The site on this target, a homolog of 4-carboxymuconolactone decarboxylase from the Terrabacteria group, poses a problem of mixed chemistry. Acidic and basic side chains lie close to nonpolar ones, on helices bordered by loops. A binder has to cover the greasy surface while compensating any polar groups it cuts off from water.

Target sequence: MRRAASLKTTAPQPQHHTEGESMTEETKKNESLAEAMDTAYDAGIEMRRAVMGDDFVDAALERNAGKDGEELQKHISATVWGSIWNRPGLEKRDRSLLNIGMLVALRATGELRGHVRGGLRNGLTREEITEAVLHTAGYCGAPAALSAMKVVQEVLEEVLGPKES

Starting binder, a 66-residue minibinder: GLEDLTDEELGAALEQAAADLLAEPTGANRARYERIRDEVWRRVAAGIASPALRRLLVDVHERLSN

Co-folded model of the target and the binder:
């Protein structure tokens, strides 16, 4: 194969045609990593829809499209949803319960609202979710648990209606 | 009445009522949605709602909140 850039003679040309002949080992590795991340991303979106629902995912994708946080959301979709949530060993409902506890500790009320809805969708009951938040008072402190319960109560009432119907 | 519908029939009614409310947010459409939602709430509270109906309740709520 002849390099066109080296030719100063008359009318060079073009050879056939295969794209892969000029790729370096580093370029092939980078393309392989990109393909793996695309695969993880697709698996992640599928899992996120299974846990959180299509309407939730569609709204989240729309909110973040073209924004500064878009690449962070893609990374989270590929790694957290695509890899961690797809692991055997814990069921979706159990992962939701664990997440709720961690989000109480982190005081991440926005994420907590979403995962309460996801937990309900994954089969957690109102009683299981409120018991989990109560449990965190013993490990994360009363202020974190009280703040979280306020958020949790709001979501449960909005989705499931008043506790005493 | 609504209490005689299967979970599948009630879910279809909920989905349609939510779609109608989104398209035309009138008091009549809201009242119809709320009546259907209230029966779904009752089944969930009684522990007799199917997993599919529970998921639909969450999804419809999300849809109406956007």
């Amino acid at each position: 194969m002849r390099r066109a850039a080296s030719l100063k003679t008359t009318a060079p040309q073009p050879q056939h045609h295969t794209e892969g002949e000029s790729m370096t080992e580093e370029t092939k590795k980078n393309e392989s990593l990109a393909e793996a991340m695309d695969t993880a991303y697709d698996a992640g979106i599928e899992m996120r829809r299974a846990v959180m629902g299509d309407d939730f995912v569609d709204a989240a994708l729309e909110r973040n499209a073209g924004k500064d946080g878009e690449e962070l959301q893609k990374h989270i979709s590929a790694t957290v949803w695509g890899s961690i949530w797809n692991r055997p060993g814990l069921e979706k409902r159990d992962r939701s319960l664990l997440n709720i506890g961690m989000l109480v500790a982190l005081r991440a009320t926005g994420e907590l609202r979403g995962h309460v809805r996801g937990g309900l969708r994954n089969g957690l009951t109102r009683e299981e979710i409120t018991e989990a938040v109560l449990h965190t008072a013993g490990y994360c402190g009363a202020p974190a648990a009280l703040s979280a319960m306020k958020v949790v109560q709001e979501v449960l009432e909005e989705v499931l209606g008043p506790k005493e119907s | 009445g609504l209490e005689d519908l299967t979970d599948e029939e009630l879910g279809a009614a909920l989905e349609q009522a939510a779609a109608d409310l989104l398209a035309e947010p009138t008091g009549a459409n809201r009242a119809r949605y709320e009546r259907i939602r209230d029966e779904v709430w009752r089944r969930v509270a009684a522990g007799i709602a199917s997993p599919a109906l529970r998921r639909l309740l969450v999804d419809v709520h999300e849809r109406l909140s956007n």

All structures and outcomes here are computed predictions of the interface, not measurements. Each design makes one replacement in the binder and is compared with the parent sequence, the strongest in the predictions up to that point.

## Design 1: D59S

Asp59, on the binder's third helix, forms a salt bridge with target Arg121. With serine there, predicted binding is far weaker, and the binder cannot be placed reliably. Serine is short and neutral, so the likely cost is the lost charge pairing. The parent sequence keeps Asp59.

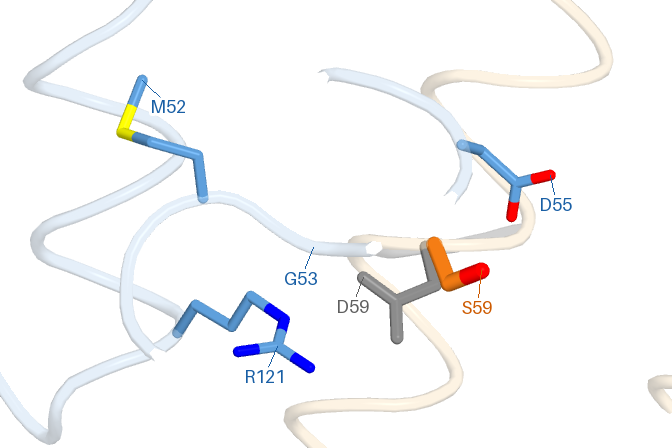
D59S, laid onto the parent's pose near target Asp55 and Arg121, with the old side chain gray, the new one orange and target residues blue. In every panel, a dashed line is a polar contact in that particular model; the text counts only contacts that most of the models share.

## Design 2: R54Q

Arg54, also on the third helix, only grazes target Gly123. The glutamine design is predicted to bind better and becomes the parent sequence. Gln54 hydrogen-bonds to the backbone of target Leu120 and Leu124. Its compact, neutral amide probably reaches these groups without bringing extra bulk or positive charge near target Arg121.

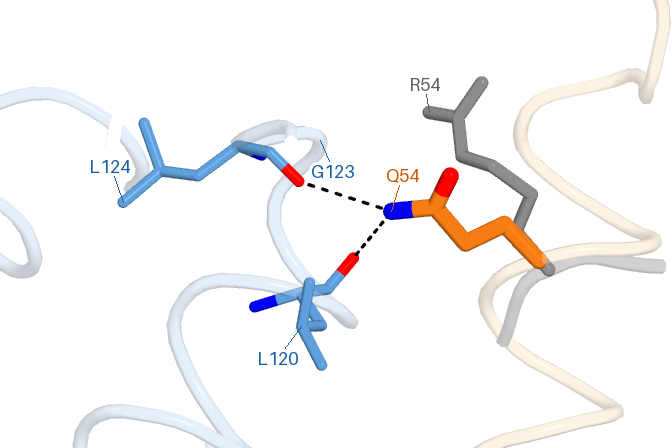
R54Q with target Leu120, Gly123 and Leu124.

## Design 3: V58L

Binder Val58 nestles against target Arg117, Leu120 and Arg121. Leucine comes out far behind in the prediction and is dropped. It touches Leu120, Arg121 and Val159 but leaves Arg117, while binder Gln54 loses its hydrogen bond to Leu124. The larger side chain may force the helix to sit differently, disturbing its neighbors.

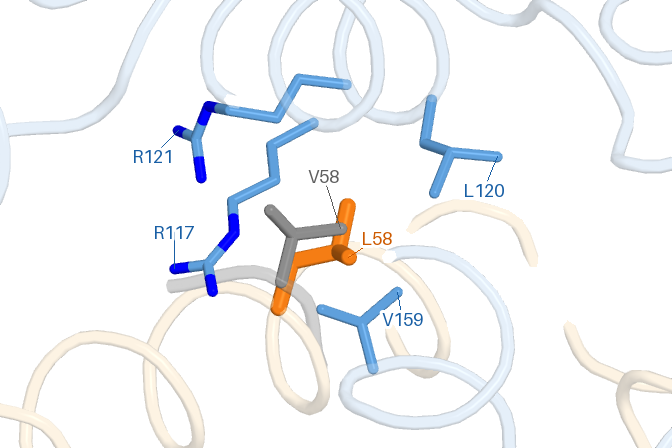
V58L among target Arg117, Leu120, Arg121 and Val159.

## Design 4: H61N

His61, farther along the same binder helix, rests against target Glu158 and Val159. Predicted affinity is essentially unchanged with asparagine, so histidine stays. Asn61 keeps those contacts and hydrogen-bonds to target Arg117 and the Glu158 backbone. Binder Ser65 also bonds to Glu158, and Val58 and Gln54's helix-mate Glu62 gain packing against target Val159 and Arg117, respectively. The added hydrogen bonds may do little more than replace bonds to water.

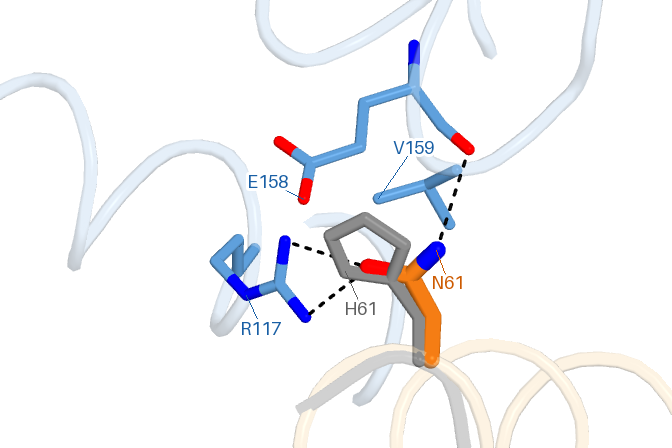
H61N beside target Arg117, Glu158 and Val159.

## Design 5: A45R

Ala45, on the binder's second helix, has no lasting contact with the target. Arginine is predicted to boost binding and is carried forward. It brushes target Lys163, Glu164 and Ser165 at the end of the chain, while binder Val44 now meets target Leu160 and binder Val58 meets target Val159. Such light contact by the arginine explains little alone, but its reach may help seat the nonpolar residues nearby.

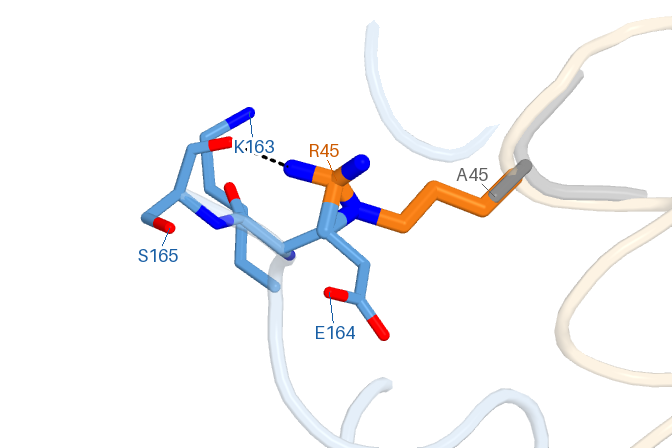
A45R near target Lys163, Glu164 and Ser165.

## Design 6: W41R

Trp41, on the binder's second helix, lies across target Val159 through Pro162 and hydrogen-bonds to the Val159 backbone. The arginine design comes out about level in the prediction, and tryptophan is retained.

Arg41 bonds to the backbone of Glu158 and Val159 and still covers Leu160 and Gly161. Binder Arg45 gains a bond to the Leu160 backbone, and binder Leu57 takes over from Val58 against Val159. Arginine can probably stand in because, like tryptophan, it offers both a flat surface and a hydrogen-bond donor.

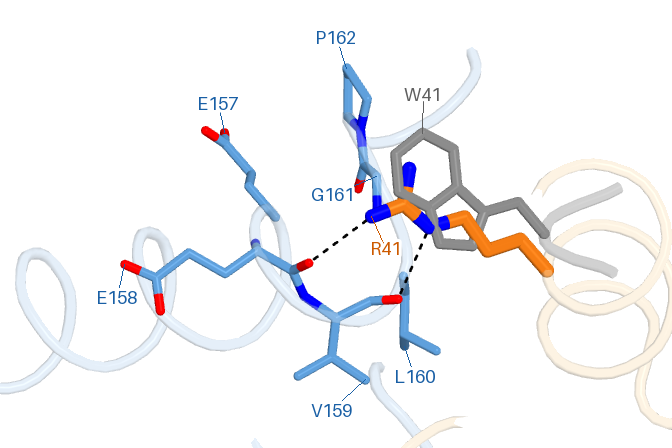
W41R along the target stretch from Glu157 to Pro162.

## Design 7: R55K

Binder Arg55 leans against target Arg121, putting like charges close together. Lysine leaves predicted binding much the same and is not adopted. It keeps both the contact and the positive charge, so any repulsion presumably persists. This comparison cannot tell us what a neutral or acidic residue would do.

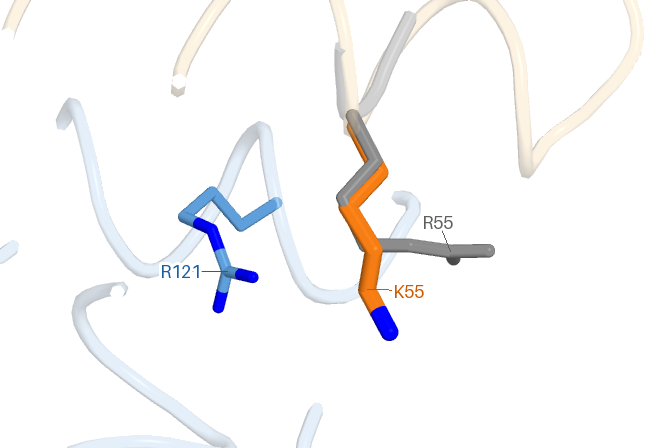
R55K next to target Arg121.

## Design 8: W41M

Here methionine replaces binder Trp41, whose ring spans target Val159 through Pro162 and bonds to the Val159 backbone. Predicted affinity is lower, so the parent sequence stands. Met41 touches only Leu160 and Gly161. Binder Val58 loses Val159, although Arg45 gains a bond to the Leu160 backbone. Tryptophan and arginine both donate a hydrogen bond from their side chains and methionine cannot, which suggests that nonpolar contact alone is not enough here.

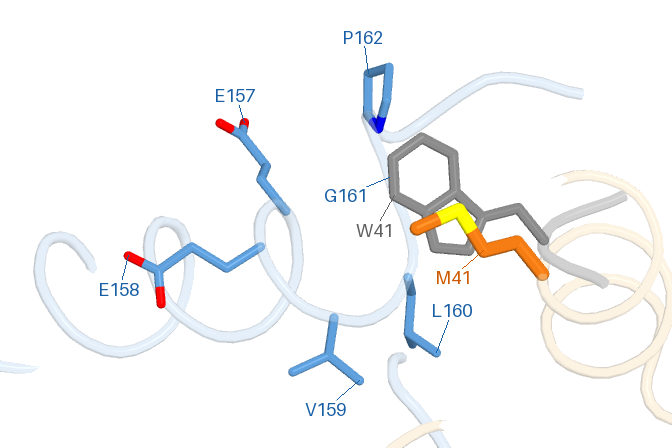
W41M against target residues Glu157 to Pro162.

## Design 9: Q54Y

Binder Gln54 hydrogen-bonds to the backbone of target Leu120 and Leu124. With tyrosine, the design is predicted to bind much worse and is set aside. No dependable binding arrangement emerges, so there are no new contacts to interpret. A rigid aromatic ring is plausibly too large to fit where the amide does.

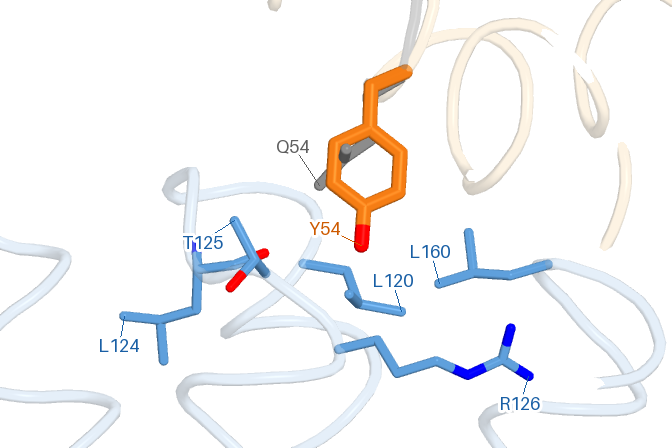
Q54Y, laid onto the parent's pose, with target Leu120, Leu124, Thr125, Arg126 and Leu160.

## Design 10: V58Q

In the current parent sequence, Val58 sits among target Arg117, Leu120, Arg121 and Val159. Glutamine is predicted to diminish binding sharply, and valine remains. The model leaves the binder's placement uncertain. Arginines are charged at their tips but have hydrocarbon stems, so this hollow is probably greasier than its residue names suggest, and a longer, polar side chain would suit it poorly.

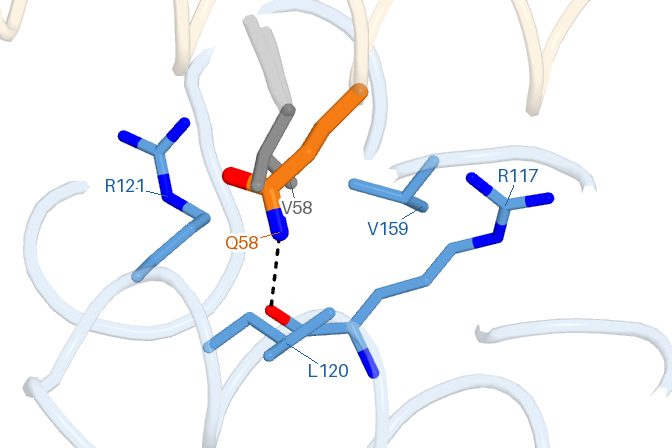
V58Q with target Arg117, Leu120, Arg121 and Val159.

## Design 11: R45S

Binder Arg45 makes glancing contact with target Lys163, Glu164 and Ser165. The serine design falls far behind in the prediction and is discarded. Ser45 makes no persistent target contact, and binder Trp41, Val44 and Val58 lose their packing against target Pro162, Leu160 and Val159, respectively. Alanine and serine both trail arginine, which supports the idea that a long side chain steadies this edge of the interface.

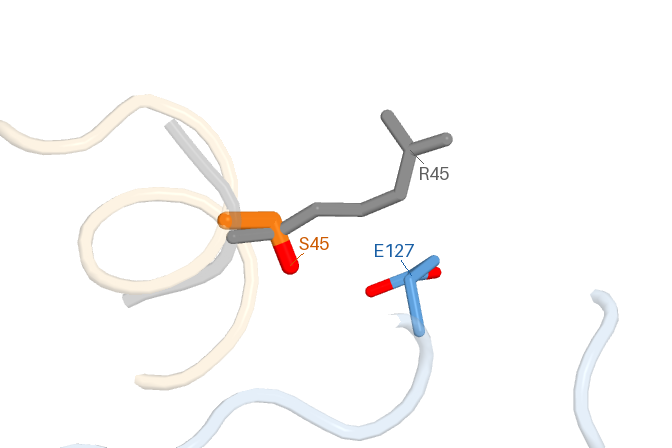
R45S, with the old binder laid onto the new pose and target Glu127 shown.

## Design 12: E62Q

Glu62, on the binder's third helix, lies against target Asp55 and Phe56 and forms a salt bridge with target Arg117. Predicted binding is stronger with glutamine, and this design becomes the parent sequence.

Gln62 keeps the Asp55 and Phe56 contacts and hydrogen-bonds to Arg117, though binder Val44 loses touch with target Leu160. The amide likely preserves the useful shape and polar link while removing a negative charge beside Asp55. A salt bridge has to be judged together with its surroundings.

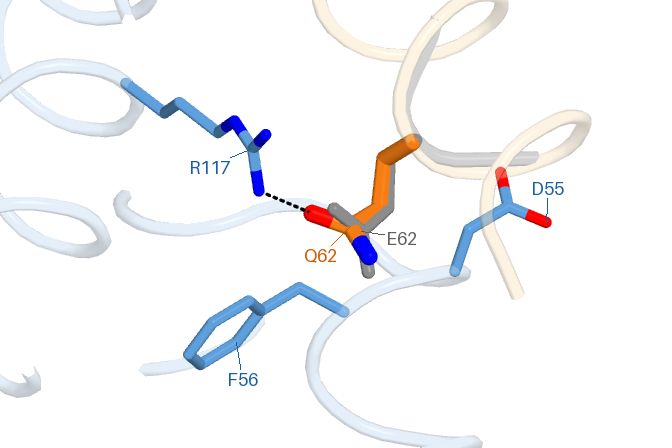
E62Q with target Asp55, Phe56 and Arg117.

## Design 13: L57P

Leu57, within the binder's third helix, only skims target Val159 and Leu160. Predicted affinity is far lower with proline, so leucine is kept. Pro57 still grazes Val159, and binder Arg37 picks up Leu160. However, binder Trp41 loses its Val159 backbone bond and its Gly161 contact, and Arg45 loses a bond it makes in the parent to the Pro162 backbone. Proline lacks the backbone NH that a helix uses, and the resulting distortion may spread to the neighboring helix.

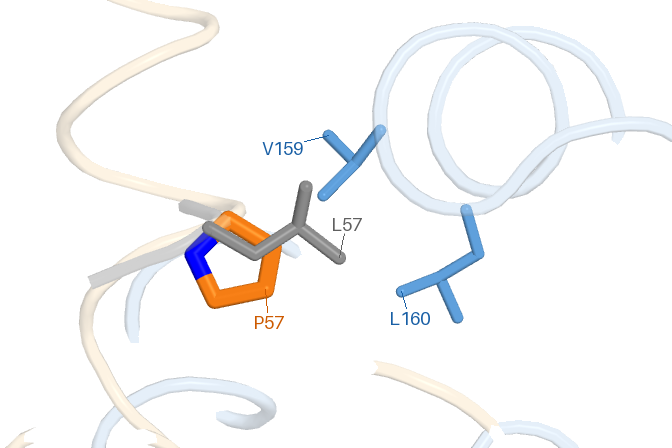
L57P near target Val159 and Leu160.

## Design 14: V58A

Alanine takes the place of binder Val58, which contacts target Arg117, Leu120, Arg121 and Val159. The design is predicted to bind far worse and is not carried forward. Ala58 reaches only Arg121, and binder Arg45 comes away from target Ser165. A methyl group probably leaves the hollow underfilled. Taken with leucine and glutamine, this points to a close fit for valine's size and shape.

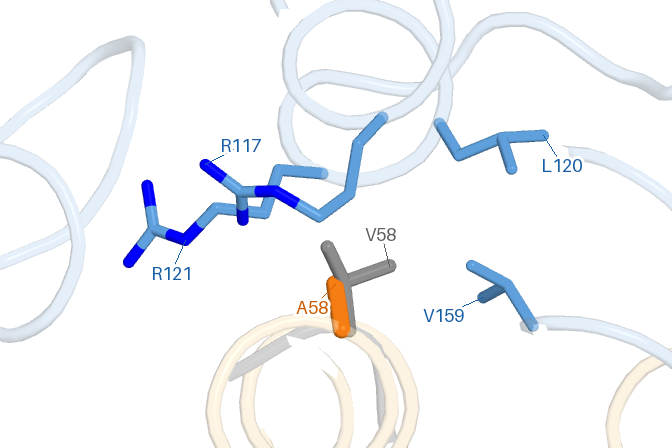
V58A amid target Arg117, Leu120, Arg121 and Val159.

## Design 15: Q54R

This replacement returns arginine to binder position 54, where glutamine bonds to the backbone of target Leu120 and Leu124. Predicted binding is much weaker, so Gln54 stays.

Arg54 now hydrogen-bonds to the backbone of Leu120, Gly123 and Leu124 and presses against Leu120 and Gly123, which looks favorable locally. Elsewhere, binder Arg45 loses target Ser165 and binder Val58 loses target Val159. The contacts do not fully explain so large a drop, but accommodating a long, charged side chain may cost more than its bonds return.

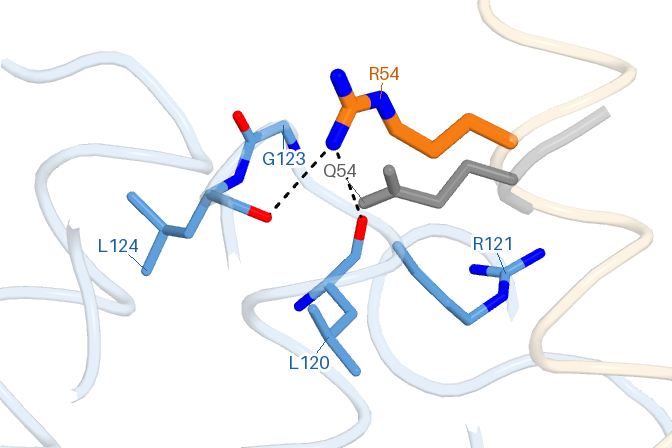
Q54R with target Leu120, Arg121, Gly123 and Leu124.

## Design 16: D59Y

Binder Asp59 sits against target Arg121 and forms a salt bridge with it. Tyrosine comes out far behind in the prediction, leaving the parent sequence unchanged. Tyr59 makes only faint contact with target Asp55 and Arg121. Binder Gln62 loses its bond to target Arg117, and binder Asn66 its bond to the target Asp55 backbone. Binder Val44 regains Leu160, and the like charges of binder Arg55 and target Arg121 separate, yet the loss remains large. Since small and large neutral residues both fall short, the negative charge is probably what matters.

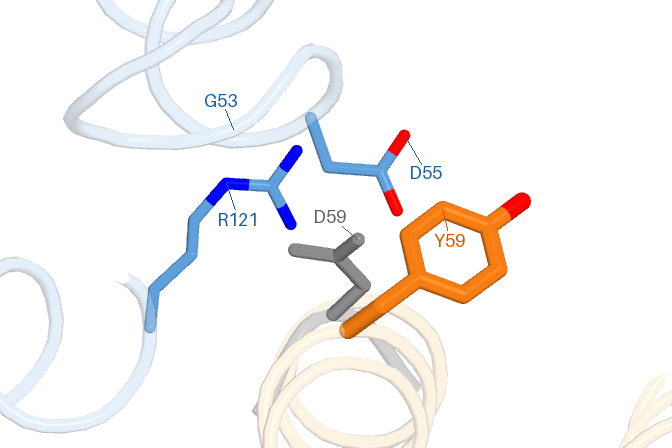
D59Y near target Gly53, Asp55 and Arg121.

## What the target wants

The best design overall is design 12, which carries R54Q, A45R and E62Q. It is predicted to bind far better than the starting binder, and its interface is modelled with confidence.

Final sequence: GLEDLTDEELGAALEQAAADLLAEPTGANRARYERIRDEVWRRVRAGIASPALQRLLVDVHQRLSN

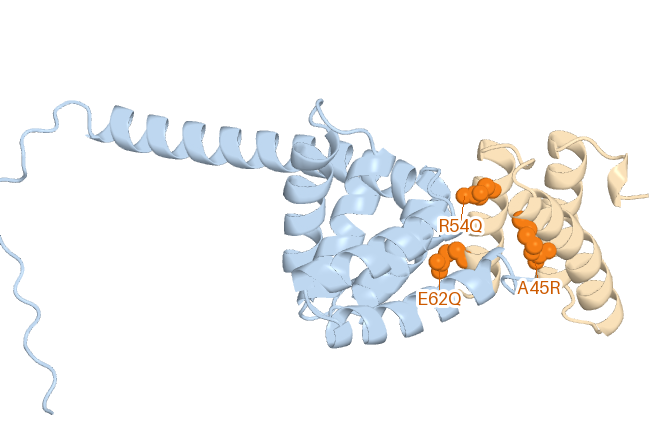
The final complex, with the target pale blue, the binder pale orange and side chains that differ from the start as orange spheres.

The predictions favor an interface centered on the binder's third helix. Position 58 calls for a compact, branched, nonpolar side chain, valine, between target Arg117, Leu120, Arg121 and Val159. Position 59 calls for an acid to pair with target Arg121. Neutral amides are preferred on either side: Gln54 for the target backbone at Leu120 and Leu124, and Gln62 for the spot between target Asp55 and Arg117. Binder Arg63 and Asn66 also engage target Asp55, though neither is tested by replacement.

On the second helix, the predictions favor a large hydrogen-bond donor at position 41, either tryptophan or arginine, facing the target backbone around Val159. They also favor a long side chain at 45, where arginine finally bonds to the target Pro162 backbone and touches Ser165. Position 55 accepts arginine or lysine, and position 61 histidine or asparagine.

The predictions argue against changing the size or polarity of residue 58, removing the charge at 59, placing bulky residues at 54, shortening 45, giving up the donor at 41, or putting proline into the third helix. A replacement that adds hydrogen bonds is not favored for that alone, so check what happens to the packing across the rest of the interface.